Interviewer: What is the target, and where does the binder sit?

Designer: It is an exportin-2-like protein from Pancrustacea, possibly a single domain. The site is largely helical, a hydrophobic surface bordered by charged side chains. Structures and binding effects here all come from computed models of the complex, with nothing measured.

Interviewer: The target sequence is: ATINLVGEHKDNPTALKVIYNSLVVSSENFLESVETNQNYPLLILTLVERADVDMTIRIAGAVAFKNYVKRNWPLVEDEPDKIHASDREAIKGLILHLMLTSPEAIQKQLSDATAIIGKSDFPDKWPSLITDMVAKFGTGDFHIINGVLHTAHSLFKRYRHEFKSQKLWTEIKFVLDNFAKPFTELFK

The starting binder, a three-helix miniprotein of 66 residues, is: SFARRIEDFRQRPQEPDYGDDEDDFLDLLDQLLDAIEKRMKPYQKAKGMSPEERRRALEELRREIE

This is the structural model for those sequences.
């Protein structure tokens, strides 16, 4: 049976326990069978964030989340959106902070997920990403700054493989105008 | 230098003819990516638990849930 995860369910102990147990037994089939439910990605990220969850399970959750994003975030023409709009917005509102404050193994997975989301949504649907990343240069914390560098590298390297178009040039210019100068100032 | 090239690039018109500038955009992008790579610390590729360590941690967690 599908659990309704809207609102109160993202902190729902029963739903969290179901997801937790599925990660423990490494049941990819079960996780994929429930991933269409609203709040599913937020429940996984809740487990990834919680210090009282074993690191092995937190890492498994981060991998599951990245794979969920890889499978479901891209919109496919003539197919319904696989992710509820409120989940898309919630993820974009929290993923950078979570990625930057997480241990390296989790940070790596969330950085990959951020880049996949960015391929789809940055900059048109997610213009704040670049300004939020640049703001982190002021922290002086290399763990945070390194996370930003990995995310930026993954996010921008995709342009090498895109078909040439006015949109591509506009996006590259946006990146050069807004990221490159603060980056070079940081390392002067 | 890279910083100089970025500043020269920003002096260009806001709506350039991208057909004439496409090699510059790609070259500057490549230089940005290279500069980022030189400053970032690679994530360790073998980071994480061995399969046996993961099994042990999962068994302990199952006992705790009960």
């Amino acid at each position: 049976a599908t659990i309704n995860l809207v609102g109160e369910h993202k902190d729902n102990p029963t739903a969290l326990k179901v997801i937790y147990n599925s990660l423990v037994v490494s049941s990819e089939n079960f996780l994929e069978s429930v991933e269409t439910n609203q709040n599913y990605p937020l429940l996984i990220l809740t487990l990834v964030e919680r210090a009282d969850v074993d690191m092995t399970i937190r890492i498994a959750g981060a991998v599951a989340f990245k794979n969920y994003v890889k499978r479901n975030w891209p919109l496919v023409e003539d197919e319904p959106d696989k992710i509820h709009a409120s989940d898309r917005e919630a993820i974009k509102g929290l993923i950078l902070h979570l990625m930057l404050t997480s241990p390296e193994a989790i940070q790596k997975q969330l950085s990959d997920a951020t880049a996949i989301i960015g391929k789809s949504d940055f900059p048109d649907k997610w213009p704040s990403l670049i300004t939020d990343m640049v703001a982190k240069f002021g922290t002086g914390d290399f763990h945070i700054i390194n996370g930003v560098l990995h995310t930026a590298h993954s996010l921008f390297k995709r342009y090498r493989h895109e078909f040439k178009s006015q949109k591509l040039w506009t996006e590259i210019k946006f990146v050069l105008d807004n990221f490159a100068k603060p980056f070079t100032e940081l390392f002067k | 230098s890279f910083a100089r090239r970025i500043e020269d690039f920003r002096q260009r018109p806001q709506e350039p003819d991208y057909g004439d500038d496409e090699d510059d955009f790609l070259d500057l992008l490549d230089q940005l990516l290279d500069a980022i790579e030189k400053r970032m610390k690679p994530y360790q590729k073998a980071k994480g638990m061995s399969p046996e360590e993961r099994r042990r941690a999962l068994e302990e967690l199952r006992r705790e849930i009960e």

Each step edits the parent, the best design so far. First come Q14R, Y18P and M40L. In the binder's first loop, Q14 grazes target K173 and Y18 rests on target Q166 and W169; helix 2's M40 meets target L149, H150 and H153. Do these edits impair binding?

Designer: Yes, predicted binding is impaired. R14 still grazes, P18 has no stable contact, L40 loses target H153, and the pose shifts. Losing the aromatic ring may matter, but no edit is isolated.

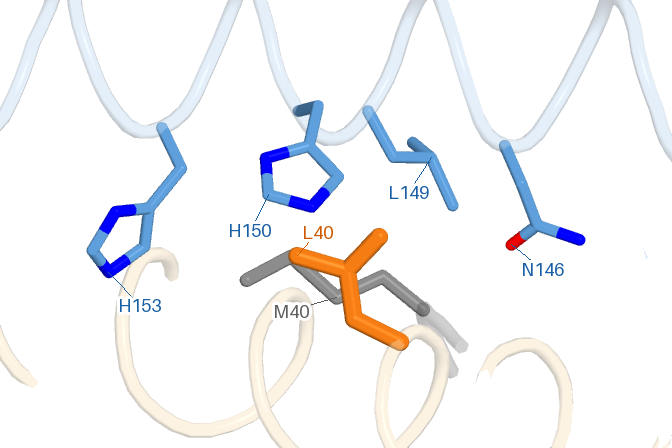
M40L beside target N146, L149, H150 and H153, with the old side chain gray, the new orange and target residues blue. These views use one predicted model apiece and draw its polar contacts as dashes; the discussion ignores those that don't recur across predictions.

Interviewer: Helix 2's R39 lies against target F183 and F187. Any penalty from R39L?

Designer: Yes, a predicted penalty. Leucine keeps both partners and adds target L149, but the pose shifts and binder K41 loses its backbone hydrogen bond to target N146. Losses elsewhere may outweigh the local packing.

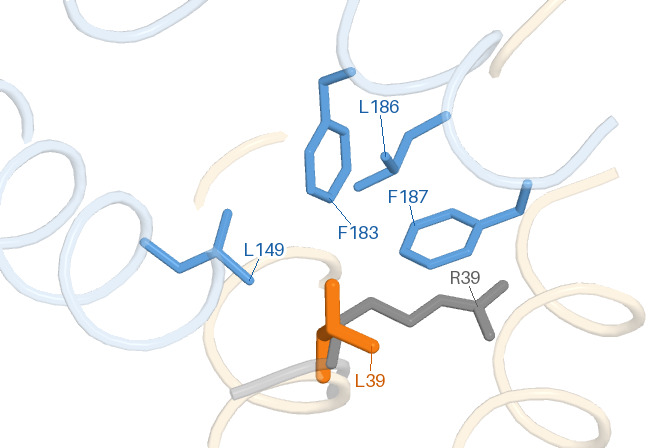
R39L with target L149, F183, L186 and F187.

Interviewer: Next are L33D, R39K and A57R. Helix 2's L33 touches target H153, F156, K157 and R160, R39 has its two phenylalanines, and helix 3's A57 meets target D54. How does this variant fare?

Designer: Far worse in the prediction, with no reliable placement on the target. Burying aspartate's charge where leucine packed is a plausible cause, though either other edit could contribute.

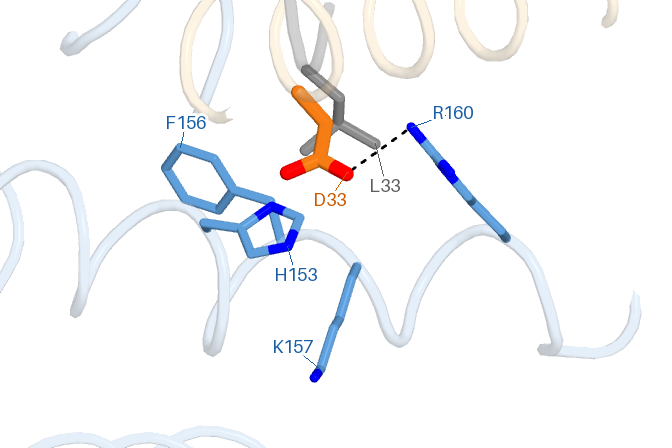
L33D with target H153, F156, K157 and R160.

Interviewer: On helix 2, D30 forms a salt bridge with target R160, and I36 contacts target L149, H153, F179 and F183. Do D30E and I36A impair binding?

Designer: Yes, modelled binding weakens. E30 keeps the bridge, A36 reaches only target L149 and F183, and the pose shifts. Alanine probably underfills this hydrophobic patch, although the two effects cannot be separated.

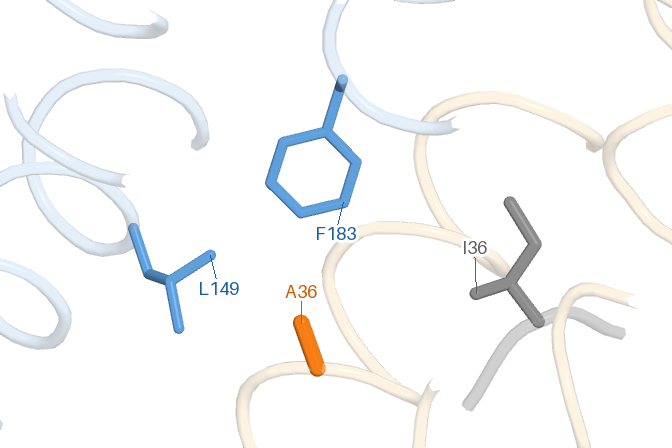
I36A near target L149 and F183, with the old binder overlaid on the new pose.

Interviewer: Back to binder L33, against target H153, F156, K157 and R160. Any penalty from L33I?

Designer: None predicted, and no bonus either, so the parent stays. Isoleucine keeps all but target H153, suggesting that a similarly sized hydrophobic side chain can serve.

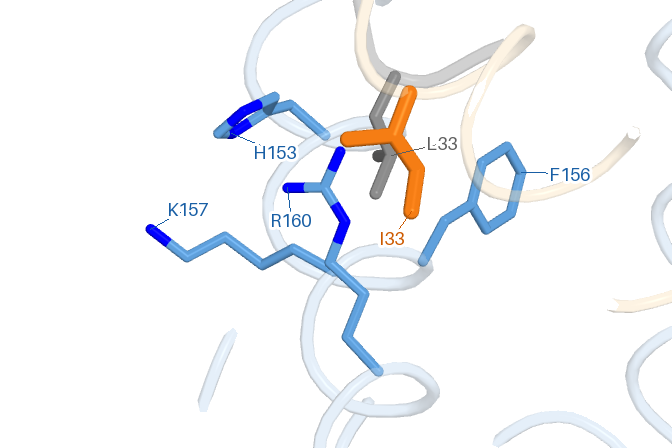
L33I with target H153, F156, K157 and R160.

Interviewer: E66, at the binder's C-terminus, has no lasting target contact. How does E66L fare?

Designer: It is predicted to fare better and becomes the parent. L66 settles against target F187 and K188. Helix 3, previously near target K17 and Y20, now brings binder L61, R62 and I65 to target F187. A hydrophobic end seems to favor this arrangement.

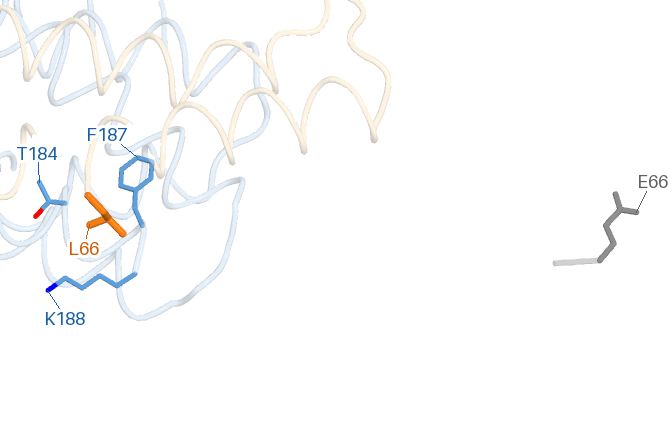
E66L near target T184, F187 and K188, with the old binder overlaid on the new pose.

Interviewer: Its neighbor I65 now touches target T184 and F187. Does I65V impair binding?

Designer: Yes, predicted binding falls sharply. Valine makes no stable contact, and binder R62 loses its hold on target F187. One methyl group's extra reach apparently helps seat this helix end.

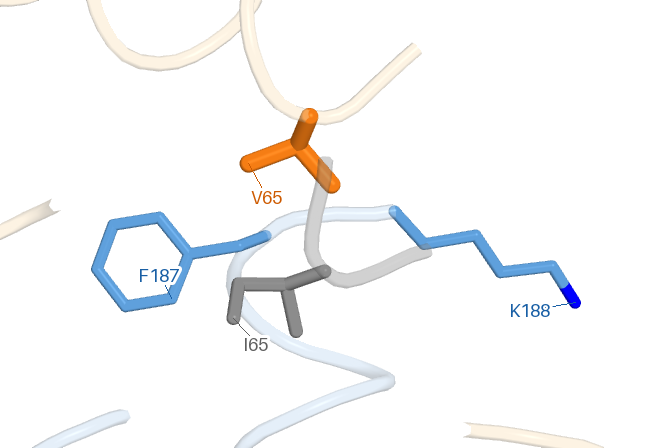
I65V near target F187 and K188, with the old binder overlaid on the new pose.

Interviewer: P13, in the binder's first loop, has no consistent target partner. Any penalty from P13E?

Designer: Yes, a large computed penalty. Glutamate has no partner either, so local contacts do not explain it. Packing changes elsewhere; perhaps proline's rigidity helps position the helices.

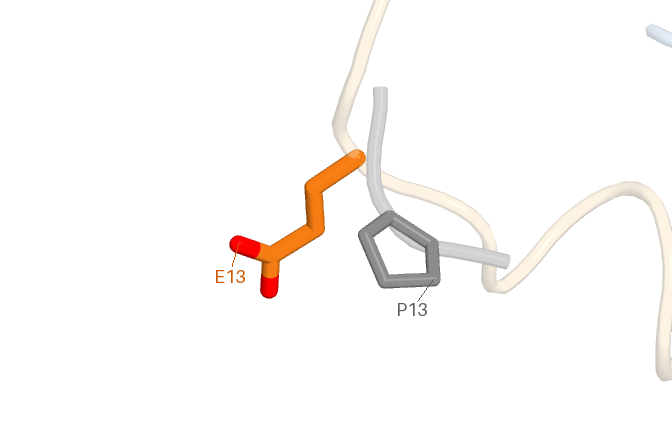
P13E, with no target residue close enough to draw.

Interviewer: Helix 1's E7 forms a salt bridge with target K181, and helix 2's L32 nestles among target F156, F179, A180 and F183. How does E7N with L32A fare?

Designer: Far worse, the model predicts. N7 loses the bridge, and A32 touches target F183 and F187 in a different pose. Lost hydrophobic bulk is a likely contributor, but is not tested alone.

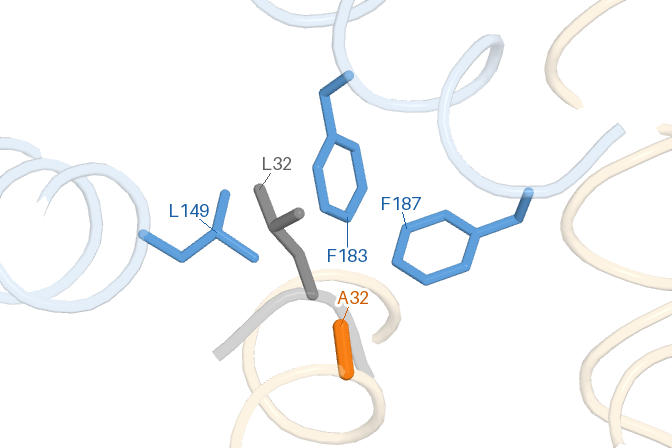
L32A near target L149, F183 and F187, with the old binder overlaid on the new pose.

Interviewer: In the binder's loop, G19 brushes target Q166 and E22 leans on target W169; helix 2's A35 meets target F183. Do G19S, E22H and A35F impair binding?

Designer: No, they improve predicted binding, and all three carry forward. S19 has no steady partner, H22 adds a hydrogen bond to target W169, and F35 lies against target F183. Either the bond or the larger aromatic surface could help.

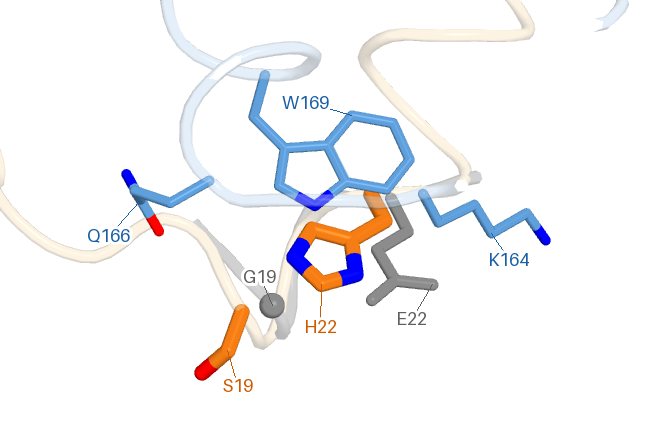
E22H and G19S with target K164, Q166 and W169.

Interviewer: Binder E7 pairs with target K181, Q14 now hydrogen-bonds to target K173, and M40 covers target L149, H150 and H153. Any penalty from E7H, Q14M and M40E?

Designer: Neither penalty nor bonus is predicted, so they are not kept. H7 loses the bridge, M14 retains only packing, and E40 trades packing for a hydrogen bond to target H150. The bridge looks dispensable, unless the effects cancel.

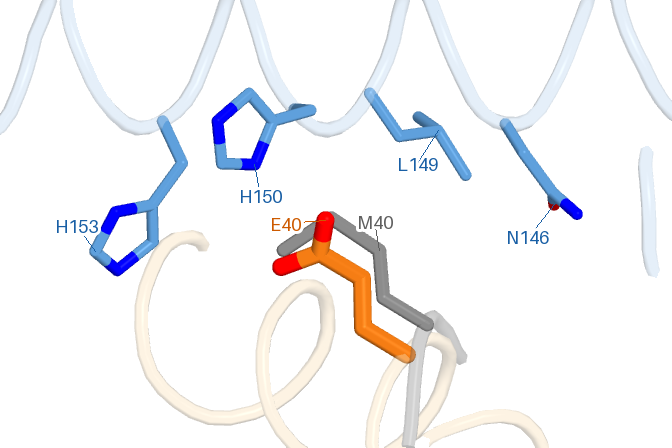
M40E with target N146, L149, H150 and H153.

Interviewer: The loop's Y18 rests on target Q166, W169 and K173. How does Y18W fare?

Designer: About equally in the model, and tyrosine stays. Tryptophan adds contact with target T170 and a backbone hydrogen bond to target Q166. The smaller ring may already supply the useful packing.

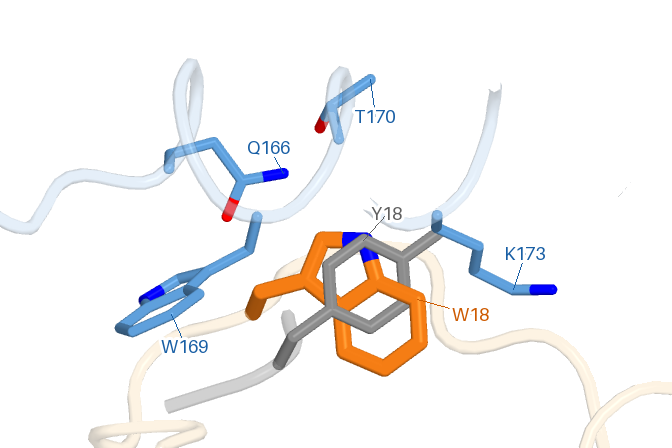
Y18W with target Q166, W169, T170 and K173.

Interviewer: Helix 3's R62 lies along target F187 and hydrogen-bonds to its backbone. Does R62L impair binding?

Designer: Yes, severely in the prediction, which yields no trustworthy pose. Leucine's side chain cannot donate that hydrogen bond, which may anchor helix 3.

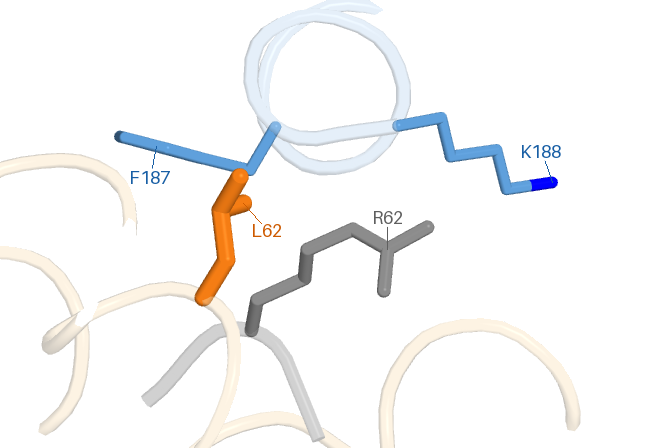
R62L with target F187 and K188.

Interviewer: The loop's Q14 touches and hydrogen-bonds to target K173. Any penalty from Q14Y?

Designer: None expected, nor any gain, so glutamine stays. Y14 touches target K173 and bonds to target Q166, while binder Y18 loses target W169 and K173, possibly an even trade.

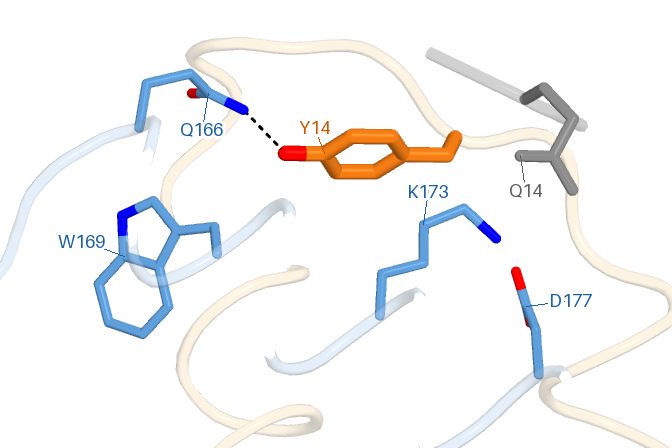
Q14Y with target Q166, W169, K173 and D177.

Interviewer: On helix 2, D30 pairs with target R160, and M40 contacts target L149, H150 and H153. How does D30N with M40L fare?

Designer: Better, by prediction, and both are kept. N30 hydrogen-bonds to target R160, so a charge seems unnecessary there. L40 fits against target N146, L149 and H150. M40L also appears in the losing first step, with other companions and another parent, so neither edit earns sole credit.

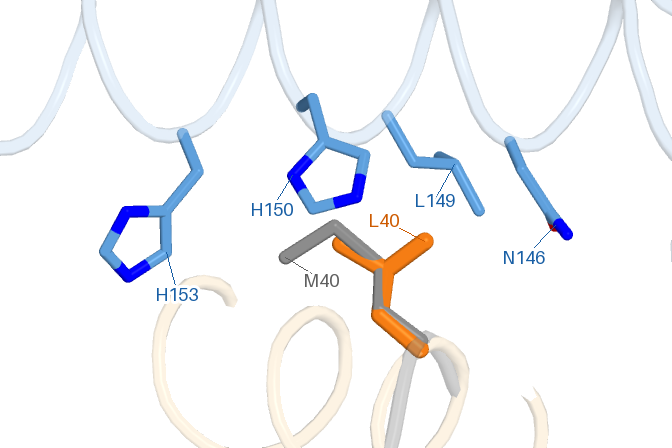
M40L with target N146, L149, H150 and H153.

Interviewer: Which design is best overall?

Designer: The one carrying G19S, E22H, D30N, A35F, M40L and E66L. It has a confidently modelled interface and is predicted to bind far better than the start: SFARRIEDFRQRPQEPDYSDDHDDFLDLLNQLLDFIEKRLKPYQKAKGMSPEERRRALEELRREIL

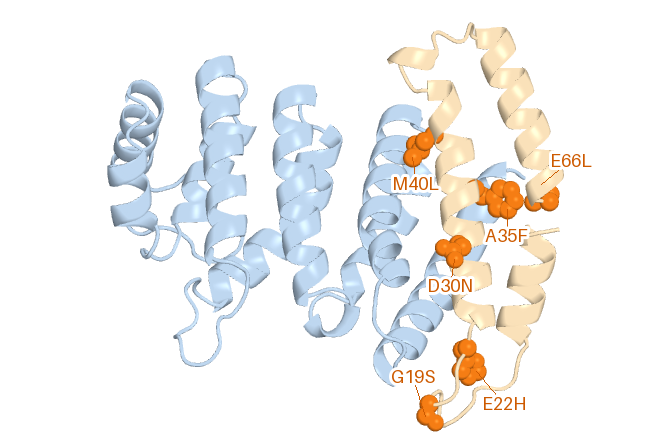
The final complex, with the target pale blue, the binder pale orange and side chains changed from the start as orange spheres.

Interviewer: What does this target want from a binder?

Designer: The predictions favor substantial hydrophobic side chains at binder positions 32, 33 and 36, facing the surface around target L149, F156 and F183. Around target F187, they favor binder R39, R62, I65 and L66. In the binder's loop, they favor proline at 13 and an aromatic ring at 18, against target W169. Binder H22, N30, F35 and L40 are supported only in combinations.

They disfavor shortening binder I65 or replacing arginine at 39 or 62 with leucine. Grouped edits also caution against alanine at 32 or 36, aspartate at 33 and proline at 18.